Q: A phenylalanine juts from a helix of the target, a response regulator receiver domain-containing protein from Alphaproteobacteria. How does this minibinder meet it?

Target: MSVILVVEDDAFIRQAALWMIEDLGHDALFAEDLAGALSHLNATAPIDALFVDIRLAKLAFGGYDVANQAVGIRPGLRILYTSGSPITAAMIDMFVDDGQFLQKPYSLEQLGVSVGRLLQ

Starting binder: DNSIFSSSFSKEFKDLWVPLFIAITLYKQNGGDPDLLEEVTDLIVKLIKAVPDSDQKEIILEMIKEALQ

Modelled complex:
């Protein structure tokens, strides 16, 4: 059982991620933007991983900013990026060290594999 | 948005949400394919029929509309 902070501005997708994370046996925290993410990250509750959409609030690189600040606050935080776009070398260059990727759309099974790998 | 999900939604409603997420995403990735649109529409109808409150139906329809943009 782990705590995953989900950062996603689309309410529909965010709710799908909540239910899938709960079905996998984990707890979820949610934010829709950088400010909400920082509120959780600066609190005292444990957070084991960040699951962050690269495009946030119409910002093409918003998820990279969230991830970079998150690891600054919590060194060793594990990062899973998600996007509707396929992964590219340019995207990987912007990932935090050991950052992982899951392309949308994803099933419960695909998310389970990615989260399992992330939390190892 | 999260306040509408603190109420007692059925398992049927929850079980339709993830397939609808997948269907909407594929529809947008495939340039609005008419066969995928038919699947999205069928799932929306099933999902909304599982919602008992008309105010909640309107909120959920607005969320879906935003996701389709």
């Amino acid at each position: 059982m782990s705590v995953i902070l989900v950062v996603e501005d689309d309410a529909f997708i965010r709710q799908a991620a909540l239910w899938m994370i709960e079905d996998l046996g984990h707890d979820a925290l949610f934010a829709e933007d950088l400010a909400g993410a920082l509120s959780h990250l600066n609190a005292t509750a444990p957070i084991d991983a960040l699951f962050v959409d690269i495009r946030l609030a119409k910002l093409a690189f918003g998820g990279y900013d969230v991830a970079n600040q998150a690891v600054g606050i919590r060194p060793g935080l594990r990062i899973l990026y998600t996007s509707g776009s396929p992964i590219t070398a340019a995207m990987i260059d912007m990932f935090v060290d050991d950052g992982q990727f899951l392309q949308k759309p994803y099933s419960l099974e695909q998310l389970g594999v990615s989260v399992g790998r992330l939390l190892q | 948005d999260n306040s509408i999900f603190s109420s007692s939604f059925s398992k049927e409603f929850k079980d339709l949400w993830v397939p609808l997420f997948i269907a909407i995403t594929l529809y947008k990735q495939n340039g609005g394919d008419p066969d995928l649109l038919e699947e999205v529409t069928d799932l929306i109808v099933k999902l909304i029929k599982a919602v008992p409150d008309s105010d909640q139906k309107e909120i959920i329809l607005e969320m879906i509309k935003e996701a389709l943009q």

A: All structures and binding effects here come from computation, not experiment. The binder's second and fourth helices surround that residue, F12. The second also covers the target's A16, W19 and M20 and reaches its loop at P105.

Q: What does the first trial, S3Y in the binder, do?

A: It ranks about the same, so the start remains the running best. Neither serine nor tyrosine at this loop position keeps steady contact with the target.

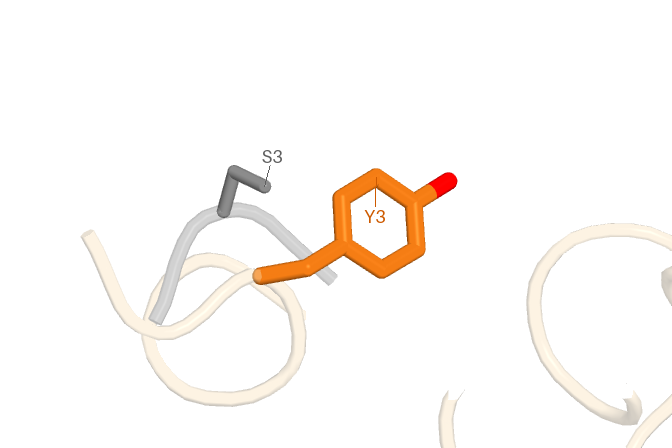
S3Y is shown with the old side chain gray and the new orange; target residues, blue in close-ups, are too distant to appear. Throughout, dashed lines are the polar contacts of just the one model drawn; the text follows the consensus of the predictions, so the two can differ.

Q: And F21Y with S54P?

A: The predicted effect is neutral, and neither is kept. In the second helix, F21 lies against the target's F12, I13, A16, M20, P105 and Y106. Y21 meets only F12, in a different pose, perhaps because its hydroxyl suits that greasy pocket poorly. Position 54, in the fourth helix, has no lasting contact either way.

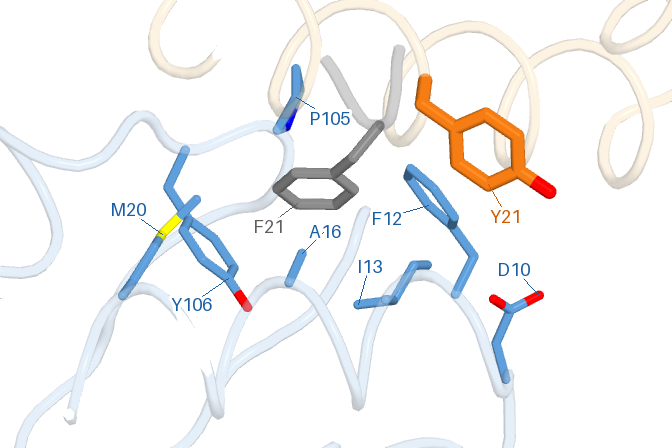
F21Y is shown among target residues including F12, I13, M20 and Y106.

Q: How does I22L fare?

A: It ranks worse. I22, in the second helix, rests against the target's P105 and S107, and with leucine the binder cannot be placed reliably. The two are similarly hydrophobic, so shape probably matters.

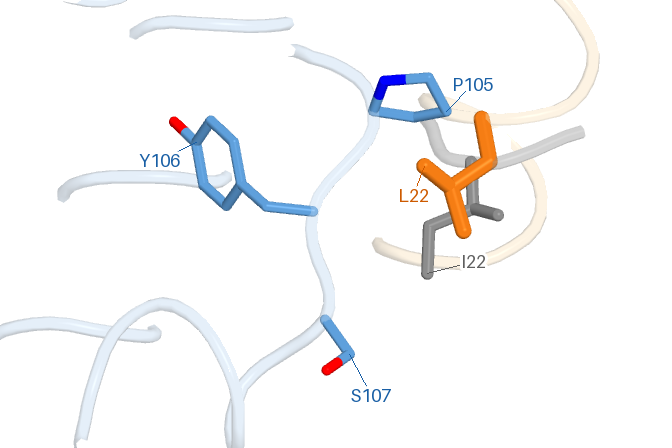
I22L appears beside target P105, Y106 and S107.

Q: What about F5M?

A: This replacement is expected to help and gives the new running best. In the first helix, F5 touches the target's Q15 and W19, while methionine keeps only Q15. A flexible chain may fit more easily, but the contacts alone don't explain the gain.

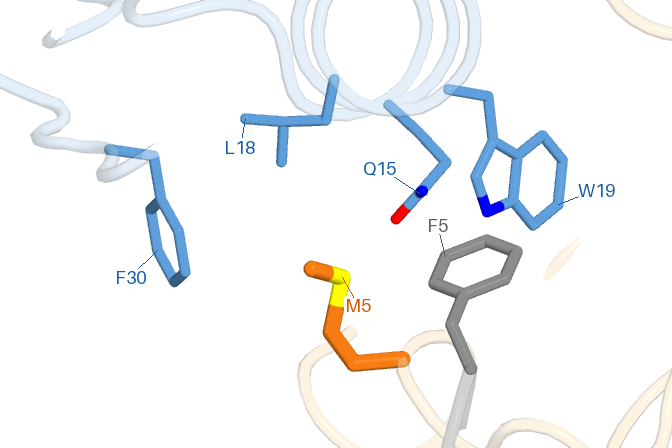
F5M is drawn with target Q15, L18, W19 and F30.

Q: I22A together with I64F?

A: The pair ranks far worse than the running best. I22 had covered the target's P105, Y106 and S107, and I64, in the fourth helix, its F12; now no dependable pose emerges. Alanine may leave a gap, or phenylalanine may crowd F12.

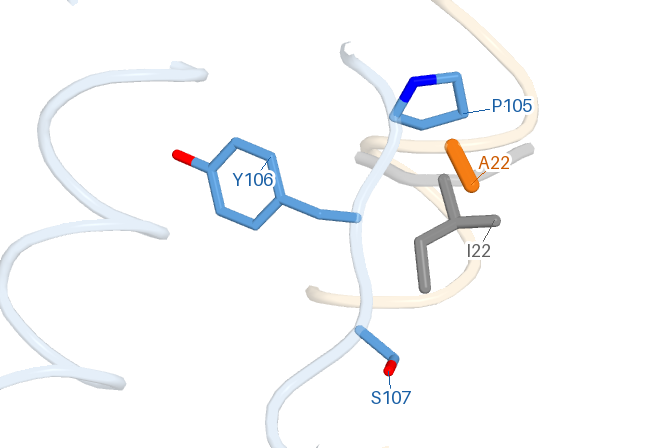
I22A is shown with target P105, Y106 and S107.

Q: What happens with F21I?

A: It is predicted to impair binding severely, and the binder's placement becomes uncertain. Isoleucine is hydrophobic but probably too short to span the target's pocket from I13 and M20 to Y106, as the ring does.

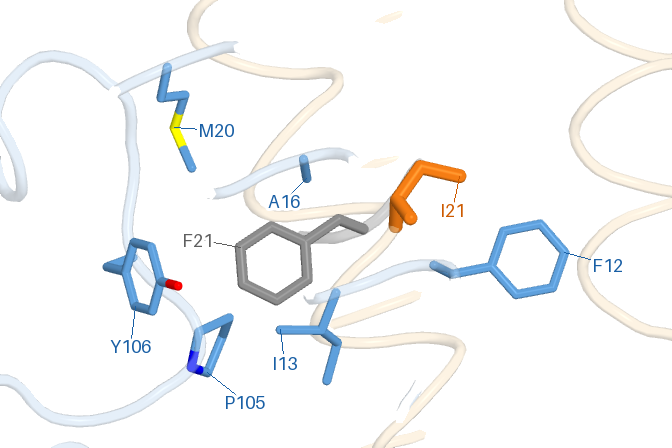
F21I appears amid target F12, I13, A16, M20, P105 and Y106.

Q: And F13Y?

A: The predicted effect is strongly negative. The binder's F13, in the second helix, leans on target W19, and the variant has no trustworthy pose. Burying the added hydroxyl may be costly.

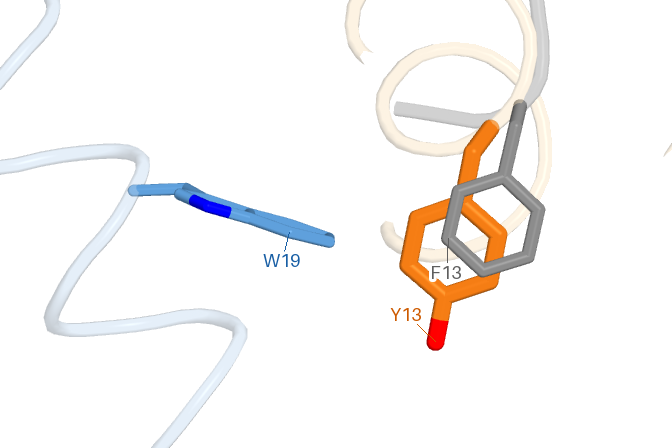
F13Y is overlaid on the earlier design's pose beside target W19.

Q: What of I22M with E66K?

A: They underperform in silico, leaving the binding mode unresolved. Methionine removes the branched shape beside target P105, while lysine reverses a fourth-helix charge that only grazes target D10. Either could be responsible.

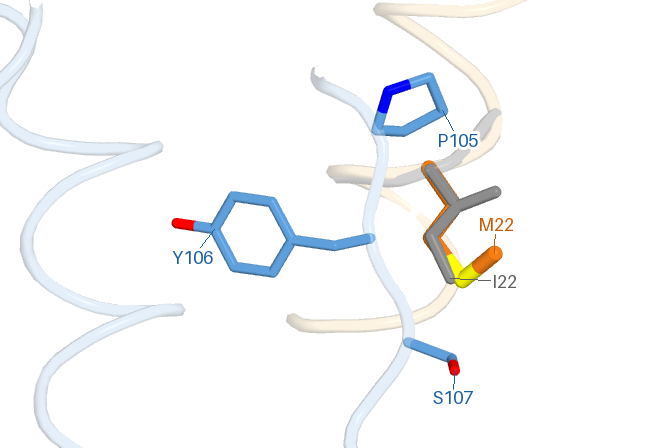
I22M is drawn near target P105, Y106 and S107.

Q: Q29E plus M63L?

A: This trial ranks far worse, with no reliable pose. In the second helix, Q29 hydrogen-bonds to the backbone of target G84 and K104; in the fourth, M63 touches target A11. Glutamate cannot donate hydrogen bonds as glutamine does, though leucine may share the blame.

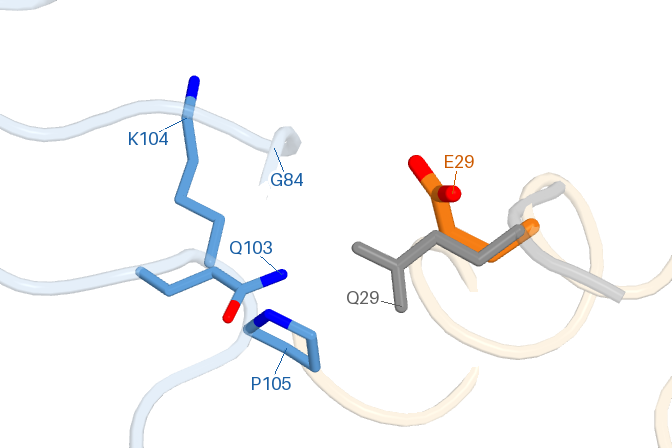
Q29E is shown with target G84, Q103, K104 and P105.

Q: How about D1A with K14R?

A: They are expected to hurt. D1, at the binder's tip, only brushes target R14 in the running best, while K14, in the second helix, lies along target W19. The variant's placement is too uncertain to reveal a cause.

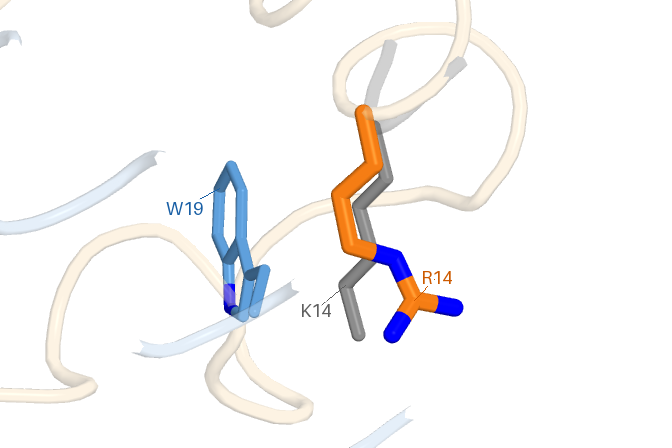
K14R is superimposed on the earlier design's pose next to target W19.

Q: And Q29D alone?

A: It underperforms badly in silico and yields no convincing pose. Aspartate is shorter, charged and lacks the amide, so it probably cannot keep the backbone bonds to target G84 and K104.

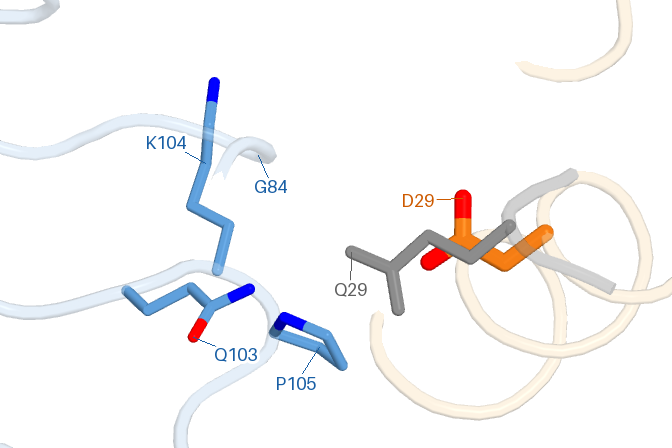
Q29D appears with target G84, Q103, K104 and P105.

Q: What do D1S and W17Y do?

A: Together they outperform the running best in silico, and both carry forward. S1 gives up the faint contact with target R14. In the second helix, Y17 keeps tryptophan's contacts with target F12, Q15, A16 and W19, including the hydrogen bond to F12's backbone. The smaller ring seems sufficient, but the contacts don't explain the gain, and neither replacement can claim it alone.

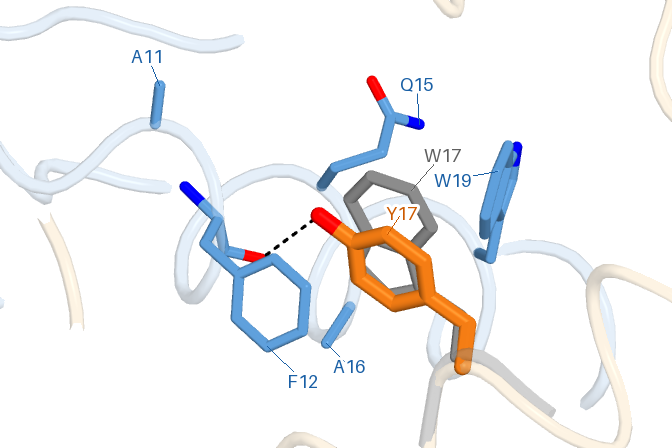
W17Y is drawn with target A11, F12, Q15, A16 and W19.

Q: F21Y again, now with T25V?

A: This combination is expected to hurt greatly. The pose changes, and Y21 again retains only target F12. Position 25, a helical turn along, leaves the target's K104 and P105 for its I13. Both designs with Y21 lose the pocket contacts, yet only this one drops, so T25V or the other sequence differences may matter.

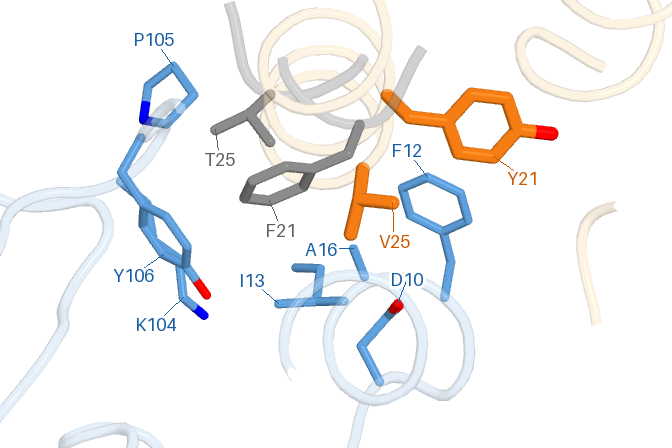
F21Y and T25V are shown with target residues including F12, I13, K104 and P105.

Q: What comes of A67S?

A: It is predicted to improve binding greatly and joins the running best. In the fourth helix, alanine simply touches target F12, whereas serine hydrogen-bonds to that residue's backbone and to target D10. A small hydroxyl seems to satisfy polar groups at the edge of the hydrophobic patch.

Shifts elsewhere may contribute. The binder's S6 now meets target W19 and bonds to D23. Binder Y17 leaves target F12 and bonds to W19's backbone, while binder K14 loses W19.

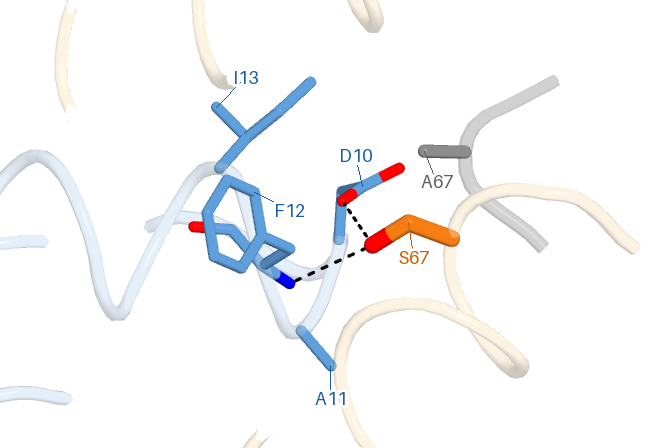
A67S appears beside target D10, A11, F12 and I13.

Q: And I22T with A23E?

A: These second-helix replacements rank far worse. Threonine still touches target P105, and position 23 has no steady contact before or after. The recently gained S6 contacts and Y17's bond to target W19 disappear, while binder M5 picks up target Q15 and L18, and K14 returns to W19. Added polarity may unsettle how the helix sits.

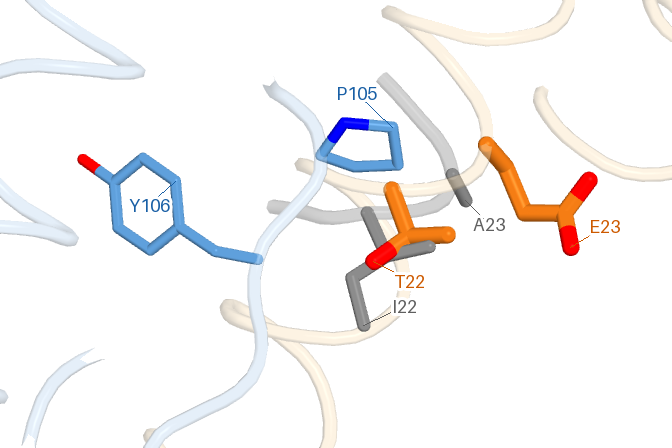
I22T and A23E are drawn with target P105 and Y106.

Q: How does S3F do?

A: Its predicted effect is sharply negative. S3 only skims target Q15 from its loop, and the variant cannot be positioned with confidence. Tyrosine here was neutral in the starting design, so bulk alone is no explanation.

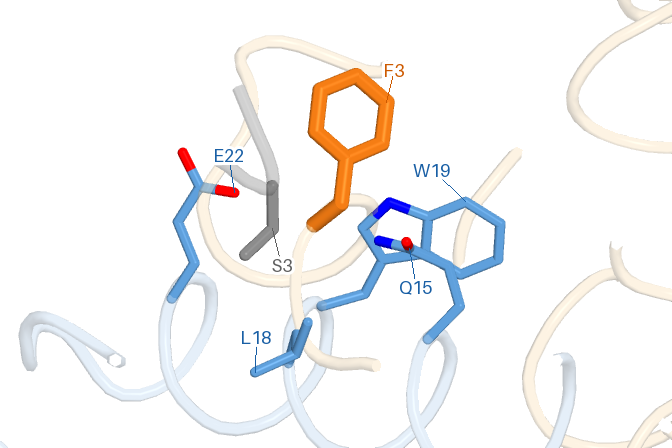
S3F is laid onto the earlier design's pose near target Q15, L18, W19 and E22.

Q: F13L with L26I?

A: The pair is predicted to impair binding substantially. In the second helix, L13 still reaches target W19, but I26 keeps little of leucine's contact with target P105. Again the S6 contacts and Y17's bond to W19 vanish. New contacts from binder S3 and M5 to target Q15, and from K14 to W19, apparently don't compensate.

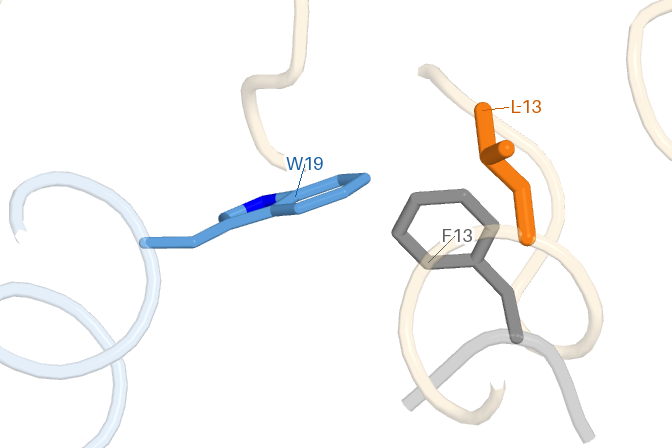
F13L is shown against target W19.

Q: Which design is best overall?

A: The one carrying D1S, F5M, W17Y and A67S. It ranks far better than the start, and its interface is predicted with confidence.

Its sequence: SNSIMSSSFSKEFKDLYVPLFIAITLYKQNGGDPDLLEEVTDLIVKLIKAVPDSDQKEIILEMIKESLQ

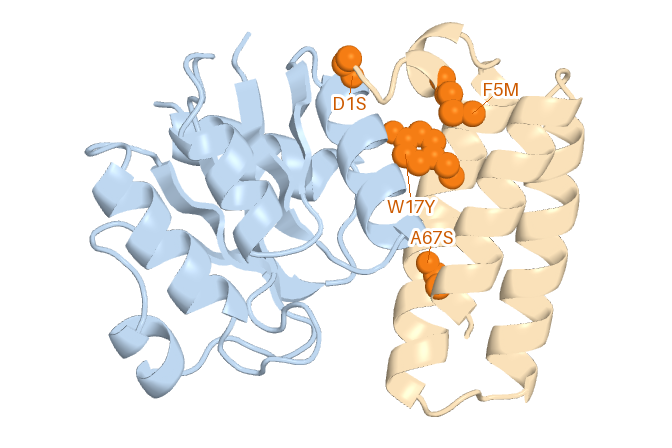
The whole final complex shows the target in pale blue, the binder in pale orange and side chains changed from the start as orange spheres.

Q: What does this target want from a binder?

A: The predictions favor a closely fitted hydrophobic center. The binder's F21 fills the pocket between the target's helix and its P105 and Y106. Binder L20, I24, M63 and I64 enclose target F12; I22, T25 and L26 cover P105; and F13 meets W19.

Around that center they favor polar partners: above all serine at 67, for target D10 and the F12 backbone, along with binder S6, K14 and Y17 facing target D23.

They argue against isoleucine at 21, leucine at 22, tyrosine at 13 and phenylalanine at 3, and tyrosine at 21 appears to displace the pose. Acidic residues at 29 also fare poorly, although Q29's backbone bonds are absent from the final model. Even conservative replacements in the center can be costly in these predictions.